# Fitting a minibinder to a helical face of a DUF4188 protein

This site poses a problem of mixed chemistry. Its helices expose mostly nonpolar side chains, with arginines around the edges, so a partner has to cover an oily surface while accommodating positive charge. The target is a DUF4188 domain-containing protein from Pseudonocardia, and the binder is a 63-residue design with two helices.

Target sequence: MTTRPGTRPAAGDICVAVVRSALGTTRLFVSGAFARPAGLIGRRLRSDDGSRSTVFRETALRGRPPSDPVVLVVRFRLRWVGRSRWAHAVFRATCGLSTPLFAGFPGFVTKLWLADPWTGVYRGVYEWDGAERAEWYAARLTRVLALVSVRGSISHVVVEGLDRGRFVDGGLPLPGGTPSERRAS

Starting binder: QDIFSRKEQLEFAREVYNLGLTALKRVKKAKEDGDEEEEEEIEDELIEAILRIMFRHVARALR

Predicted complex (target, then binder):
């Protein structure tokens, strides 16, 4: 038996993940766990490749600070997006429904959605409690994104020991990952 | 911009949950048959169905 390249979820794993997140998000909504947005829409963040992206959506949970803070940065480029303002608007609108697809997992804290319409690149900047939880989510997200993204454009980086403020207010460039195996470091 | 209410997001969550459960039943059958290609196809179909529902909600919000 040969091992598969990379850390790919087992078949059927997305179905389980979808059910878990939908249930968890429903509980979060019912319990009033979502914080009001922090007013970051419109903020521009730099990336380590020299590009800049603009925040267009924010999702956050109320609560105490994570005990093991990490930042997950996901990058992808949508297929067919090009310069179409309409395609960008439709995608951004769908992001308004996306909360049940990520917020219900253990360890989720916040997410910022970022867009660079010049390149068609989108980024997600998440805060998670625990690197293992962030990596678990990233693997499943990658499987989902593969259906809507340019081949080879999907990458992620987990940065431990900090929160999103280092990037939003502190000027640290967002890391740019390569579309390759998760590095052991 | 947030164009969806809490009620609309909860409706979407219920739709996603139900789609996921249906997909899990199909995956169980495909696993019993040892058909890994079918398992992967079921996942793709689930993701596509979720996207279709999202676009339906967007279309309604845009009129």
């Amino acid at each position: 038996m040969t091992t598969r390249p990379g850390t790919r979820p087992a078949a059927g794993d997305i179905c389980v993940a979808v059910v878990r997140s939908a249930l968890g998000t429903t509980r979060l909504f019912v319990s009033g766990a979502f914080a009001r947005p922090a007013g970051l829409i419109g903020r521009r963040l730099r990336s380590d490749d020299g590009s800049r992206s603009t925040v267009f959506r924010e999702t956050a949970l109320r609560g105490r600070p994570p005990s093991d803070p990490v930042v997950l940065v996901v990058r992808f480029r949508l297929r067919w997006v090009g310069r179409s303002r309409w395609a960008h608007a439709v995608f951004r609108a769908t992001c308004g429904l996306s909360t049940p697809l990520f917020a219900g997992f253990p360890g989720f804290v916040t997410k910022l959605w970022l867009a660079d319409p010049w390149t068609g690149v989108y980024r997600g900047v998440y805060e998670w409690d625990g690197a293992e939880r962030a990596e678990w989510y990233a693997a499943r997200l990658t499987r989902v994104l593969a259906l809507v993204s340019v081949r080879g454009s999907i990458s992620h980086v987990v940065v431990e020991g900090l929160d999103r403020g280092r990037f939003v207010d502190g000027g640290l460039p967002l890391p740019g990952g390569t579309p390759s195996e998760r590095r052991a470091s | 911009q947030d164009i969806f209410s809490r009620k609309e997001q909860l409706e979407f969550a219920r739709e996603v949950y139900n789609l996921g459960l249906t997909a899990l039943k199909r995956v169980k059958k495909a696993k019993e048959d040892g058909d890994e290609e079918e398992e992967e196809e079921i996942e793709d179909e689930l993701i596509e169905a979720i996207l279709r529902i999202m676009f339906r909600h967007v279309a309604r919000a845009l009129r």

All structures and binding effects here are computed, and none has been measured. Each variant is built on the running best and compared with it. Swaps always refer to binder residues.

## Aspartate in place of Val16 and of Glu48

How does the binder respond to an aspartate in each helix?

Result: The variant ranks far lower, and its binding mode cannot be modelled reliably. Binder Val16 originally rests against target Ala22 and Leu101, while Glu48 only grazes target Leu147. Burying a charge at position 16 is the likelier cause.

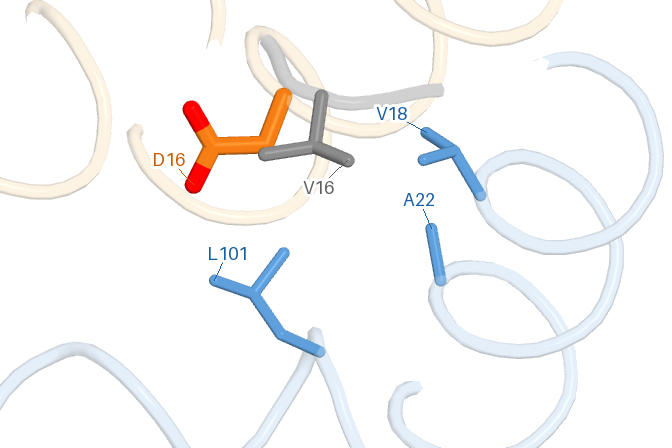
Aspartate in place of binder Val16, overlaid on the earlier pose near target Val18, Ala22 and Leu101, with the old side chain gray, the new one orange and target residues blue. The close-ups each come from a single predicted structure, whose polar contacts are dashed; the discussion ignores those that don't recur across predictions.

## Methionine in place of Leu24, valine in place of Ile47

What follows from lengthening one nonpolar side chain and shortening another?

Result: The ranking is essentially unchanged. Met24 keeps target Cys15 and Val16 and adds Val19. Val47 gives up target Ile14 but holds Val144 and Leu147. Both sites stay nonpolar, which may explain the tolerance.

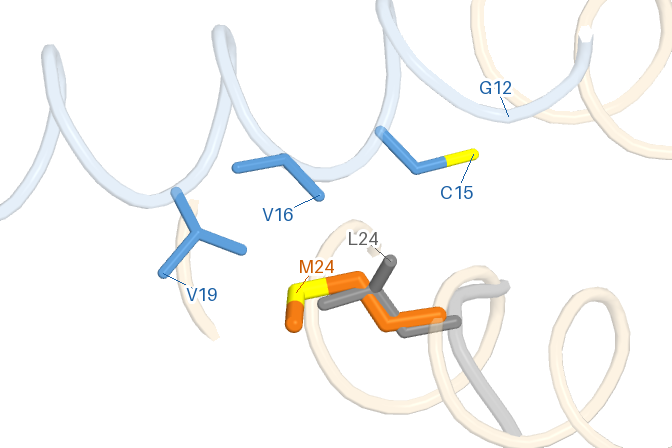
Methionine in place of binder Leu24, with target Cys15, Val16 and Val19.

## Methionine in place of Ile47, leucine in place of Val58

How do longer side chains fare on the second helix?

Result: These swaps are expected to reduce affinity. Met47 keeps isoleucine's partners and also reaches target Arg143. Leu58 retains target Thr94 but loses Ala93, and binder Phe55 leaves target Val90, suggesting that added bulk disturbs the fit.

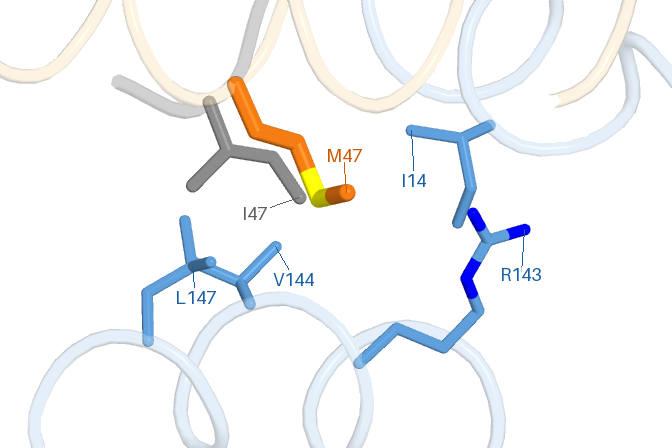
Methionine in place of binder Ile47, with target Ile14, Arg143, Val144 and Leu147.

## Glutamate in place of Ala13, alanine in place of Val58

What does a new charge do alongside a smaller side chain?

Result: Predicted affinity holds about level. Glu13 stays against target Pro100 and hydrogen-bonds to Thr26. Ala58 keeps target Ala93 and Thr94 and adds Val90. These extra contacts bring no net gain.

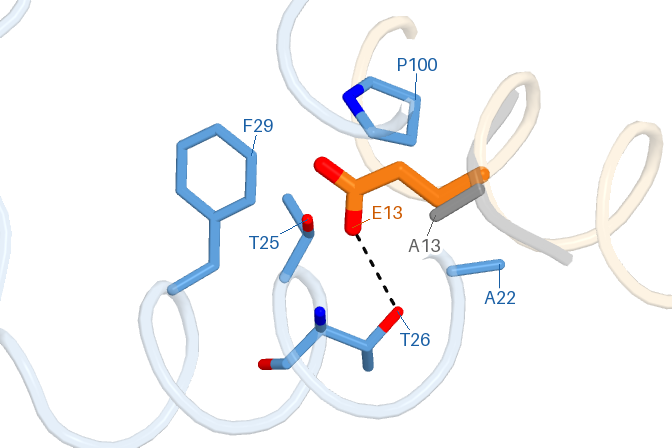
Glutamate in place of binder Ala13, with target Thr26, Phe29 and Pro100.

## Phenylalanine in place of Leu24, histidine in place of Glu43, aspartate in place of Ile47

What happens when an acid moves one turn along the second helix?

Result: This variant ranks lower. Glu43 had hydrogen-bonded to the backbone of target Gly12, Asp13 and Ile14 and paired with Arg143; His43 bonds to target Arg140 and Arg143 instead. Asp47 forms salt bridges with those arginines but abandons isoleucine's nonpolar contacts. Phe24 keeps leucine's partners. The new bonds apparently cannot repay the losses.

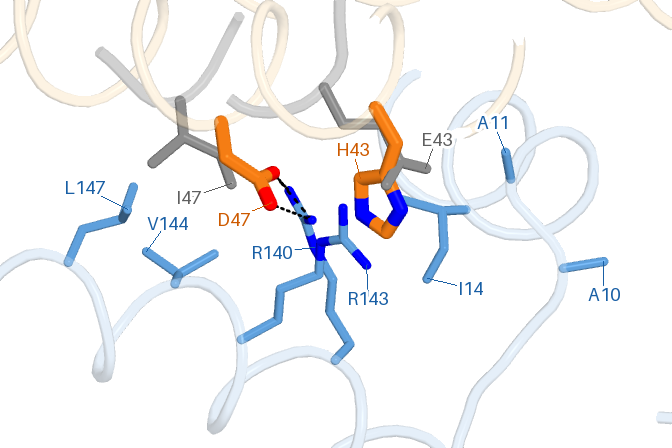
Histidine in place of binder Glu43 and aspartate in place of Ile47, with target Ile14, Arg140, Arg143, Val144 and Leu147.

## Leucine in place of Gln1, tyrosine in place of Glu8, alanine in place of Glu40

How does the rim of the interface respond to fewer charges?

Result: The variant ranks about even. Leu1 and Tyr8 only brush the target. Ala40 loses glutamate's salt bridge to target Arg8 and backbone hydrogen bond with Arg143, so those links seem dispensable.

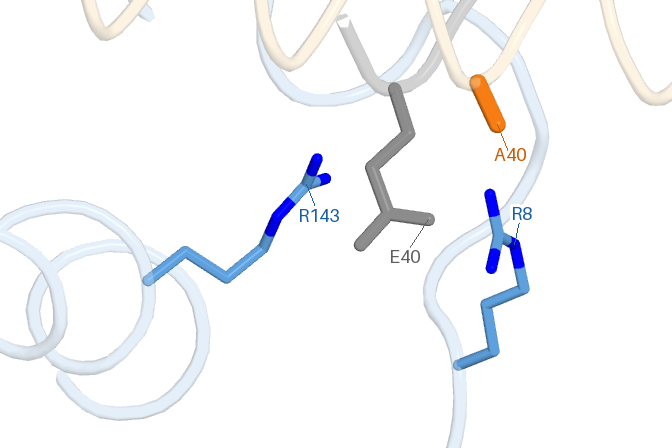
Alanine in place of binder Glu40, with target Arg8 and Arg143.

## Glutamate in place of Arg6 and of Asp44

What comes of reversing one charge and lengthening an acid?

Result: The pair is expected to enhance affinity and becomes the running best. Glu6 lies against target Phe29, as arginine did. Glu44 trades a salt bridge with target Arg143 for contact with Leu147, and binder Glu40 releases target Arg8. Removing a positive charge near target Arg36 may help, but neither swap is tested alone.

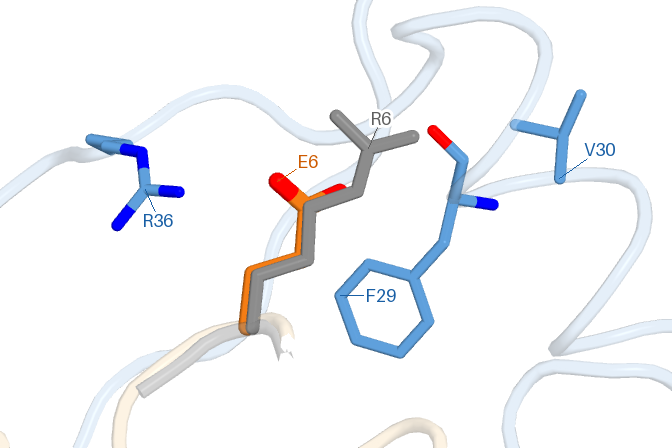
Glutamate in place of binder Arg6, with target Phe29, Val30 and Arg36.

## Isoleucine in place of Glu6, aspartate in place of Ile42, methionine in place of Ile47

What does redistributing acidic and nonpolar side chains do?

Result: Affinity is predicted to fall. Ile6 largely withdraws from target Phe29, and Asp42 loses a faint contact with Cys15. Met47 again reaches target Arg143, while binder Phe12 and Val16 leave target Leu101. Both methionine variants at 47 rank lower, though each carries other swaps.

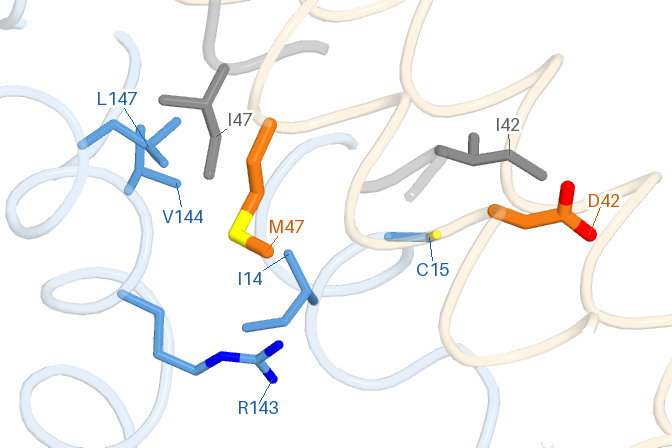
Methionine in place of binder Ile47 and aspartate in place of Ile42, with target Ile14, Cys15, Arg143 and Leu147.

## Leucine in place of Glu36, isoleucine in place of Leu46, phenylalanine in place of Ile50

How does reshaping the second helix's nonpolar face play out?

Result: The variant ranks much lower. Leu36 has no lasting target contact, and Ile46 keeps target Cys15 and Val18. Phe50 holds target Leu101 but loses Val18, while binder Phe12 and Val16 leave Leu101. The ring may crowd this shared patch.

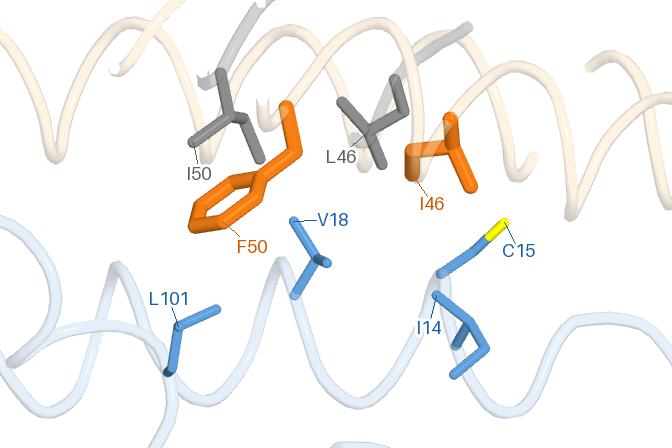
Isoleucine in place of binder Leu46 and phenylalanine in place of Ile50, with target Cys15, Val18 and Leu101.

## Histidine in place of Gln9, methionine in place of Ala59

What do larger side chains near the binder's ends contribute?

Result: Little change in affinity is expected. His9 keeps target Phe29, adds Leu97 and hydrogen-bonds to the Gly96 backbone. Met59 newly reaches target Trp86. Losses elsewhere, including binder Leu46 against target Val18, may offset these gains.

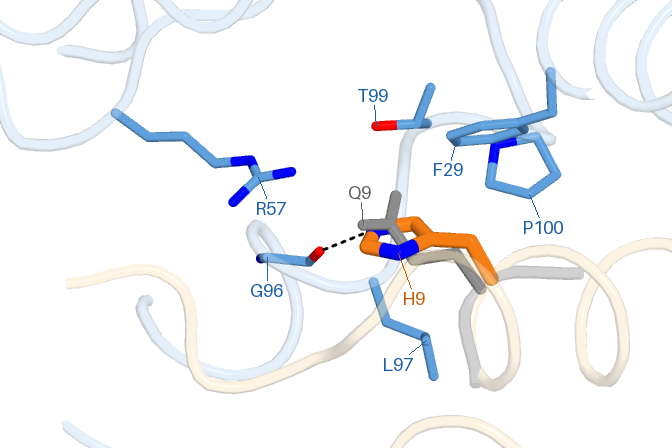
Histidine in place of binder Gln9, with target Phe29, Gly96 and Leu97.

## Isoleucine in place of Gln9, valine in place of Phe12, tryptophan in place of Gly20

What happens when bulk shifts along the first helix?

Result: The ranking drops sharply, and no dependable complex emerges. Gln9 had met target Phe29, Phe12 had covered Leu97, Pro100 and Leu101, and Gly20 had skimmed Val18 and Val19. Losing the ring or forcing tryptophan into a narrow gap could be responsible.

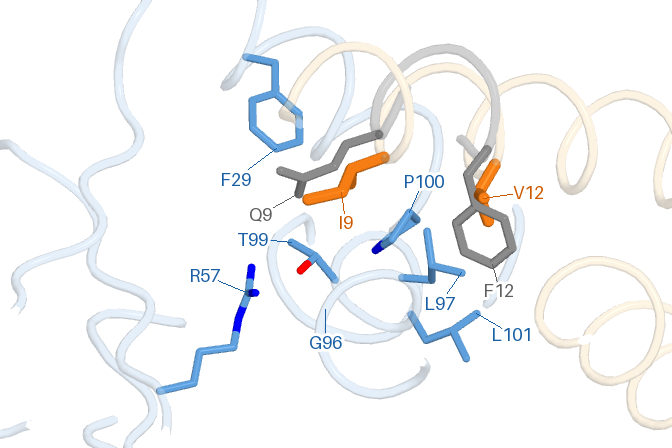
Isoleucine in place of binder Gln9 and valine in place of Phe12, with target Phe29, Leu97, Pro100 and Leu101.

## Threonine in place of Gln9, tryptophan in place of Phe12, leucine in place of Val16

How does the middle of the site receive larger side chains?

Result: The swaps are expected to reduce affinity. Thr9 adds target Pro100, and Leu16 adds Val18 and Pro100. Trp12 hydrogen-bonds to the target Leu97 backbone but loses Leu101. Binder Phe4, Leu24 and Glu44 also shed contacts, hinting that the binder shifts to make room.

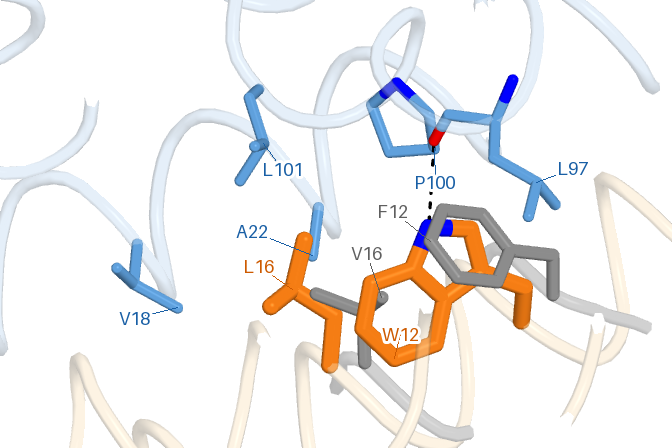
Leucine in place of binder Val16 and tryptophan in place of Phe12, with target Val18, Leu97, Pro100 and Leu101.

## Leucine in place of Phe4, alanine in place of Leu46

What follows from trimming two distant nonpolar residues?

Result: A large loss of affinity is predicted. In the opening loop, Leu4 keeps target Leu97 but loses Gly96. Ala46 leaves target Val18 and scarcely reaches Cys15. Poorer coverage at either site could explain the drop.

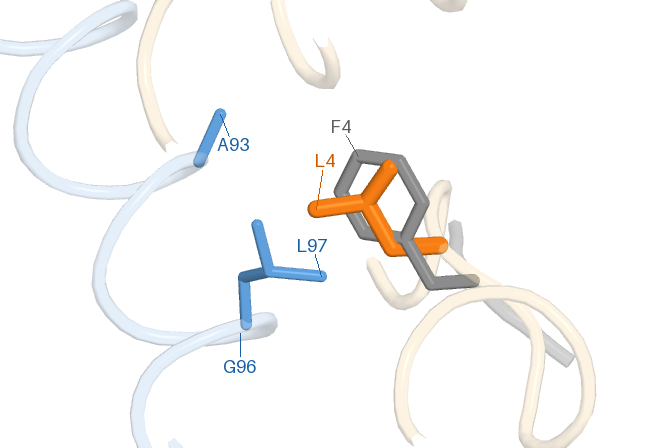
Leucine in place of binder Phe4, with target Ala93, Gly96 and Leu97.

## Isoleucine in place of Phe4, asparagine in place of His57

What is the effect of replacing two rings beside target Leu97?

Result: This variant ranks lower. Ile4 preserves contact with target Gly96 and Leu97, whereas Asn57 only grazes the leucine that histidine rested against. That exposed leucine may favor broad, flat neighbors.

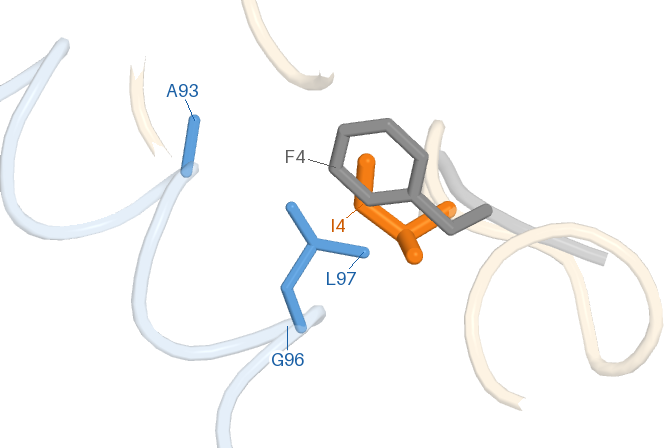
Isoleucine in place of binder Phe4, with target Ala93, Gly96 and Leu97.

## Tryptophan in place of Val16, valine in place of Met54, isoleucine in place of His57

What happens when bulk moves from the second helix to the first?

Result: The variant ranks far lower, with its placement on the target uncertain. Met54 had spanned target Thr94, Leu97, Ser98 and Leu101, with His57 also against Leu97. Valine probably lacks methionine's reach, and tryptophan may overfill position 16.

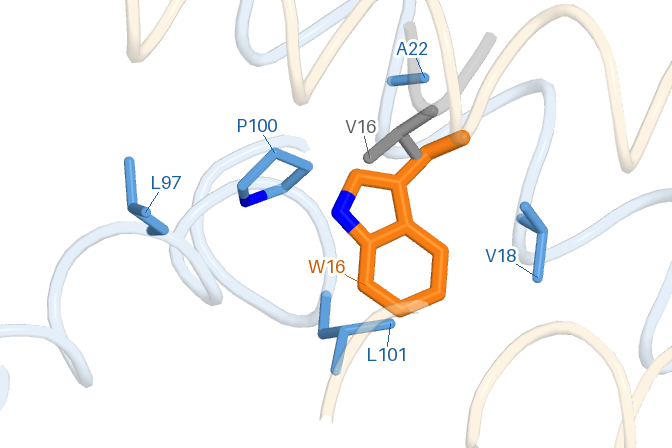
Tryptophan in place of binder Val16, with target Val18, Ala22 and Leu101.

## Phenylalanine in place of Tyr17, lysine in place of Leu24, leucine in place of Glu40

How do changes in polarity at these three positions add up?

Result: The ranking hardly moves. Phe17 keeps target Val19 and Leu23, suggesting the tyrosine hydroxyl matters little. Lys24 retains only target Val16, and Leu40 settles against target Ala11.

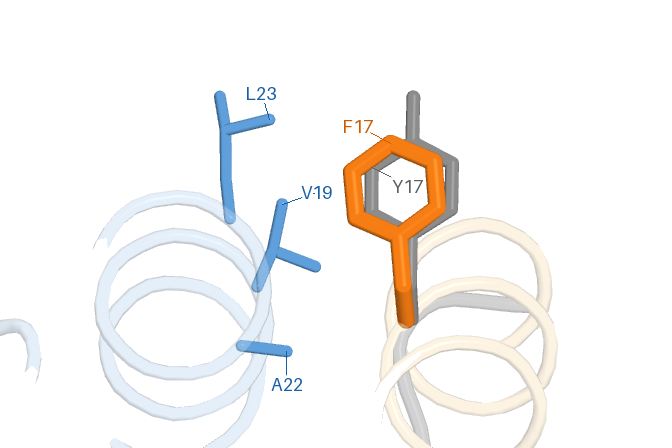
Phenylalanine in place of binder Tyr17, with target Val19, Ala22 and Leu23.

## Glutamate in place of Asp2, alanine in place of Gly20 and of Glu39

What do a longer acid and two alanines do?

Result: The variant ranks higher and becomes the running best. Glu2 preserves the salt bridge with target Arg57, while Ala39 loosens contact with Ala11. Ala20 nestles against target Cys15 and Val18, which glycine did not fully reach. Binder Lys31 and Glu43 gain hydrogen bonds to the target backbone, though binder Val16 leaves target Ala22 and Leu101. Alanine at 20 plausibly fills a gap and steadies the helix, but its share is not isolated.

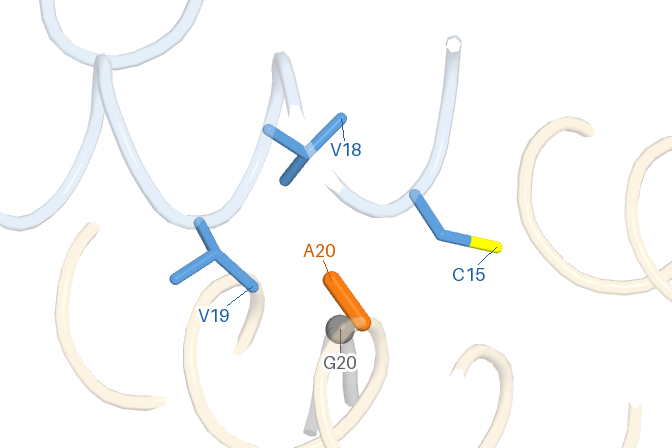
Alanine in place of binder Gly20, with target Cys15, Val18 and Val19.

## Histidine in place of Gln9, alanine in place of Val16

How does histidine at 9 combine with a smaller residue at 16?

Result: Expected affinity stays much the same. His9 again adds target Leu97 and a hydrogen bond to the Gly96 backbone. Ala16 has only a faint hold on target Val18, valine's partner, so a gain and a loss may cancel.

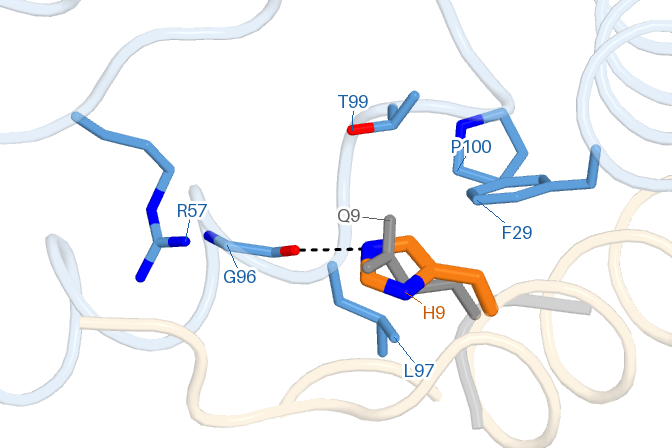
Histidine in place of binder Gln9, with target Phe29, Gly96 and Leu97.

## The overall best design

The best design carries glutamate in place of Asp2, Arg6 and Asp44, and alanine in place of Gly20 and Glu39. It ranks higher than the start, and its interface is predicted with confidence.

Final binder: QEIFSEKEQLEFAREVYNLALTALKRVKKAKEDGDEEEAEEIEEELIEAILRIMFRHVARALR

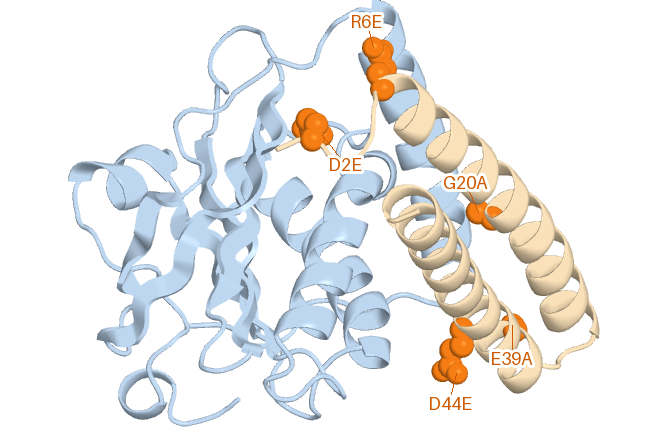
The final complex, with the target pale blue, the binder pale orange and side chains that differ from the start as orange spheres.

## What this target wants

Because the swaps come in groups, preferences at single positions are inferences. The predictions favor a closely fitted nonpolar core. Binder Phe4, Phe12, Met54 and His57 surround target Leu97, and Phe12 and Ile50 cover Leu101. Binder Leu46 meets target Cys15, while position 47 suits isoleucine or valine against target Val144 and Leu147. Small side chains suit the tight spots: alanine at 20, and valine or alanine at 16 and 58.

At the edges, the predictions favor binder Glu43 bonded to the target backbone from Gly12 to Cys15 and to Arg143, an acid at 2 facing target Arg57, and glutamates at 6 and 44. Binder positions 24 and 40 accept varied chemistry.

The modelled results argue against aspartate at 16 or 47, bulky residues at 16, 20 or 50, and trimming Phe4, Phe12, Leu46 or Met54. Added contacts or salt bridges alone are no reason to expect higher affinity.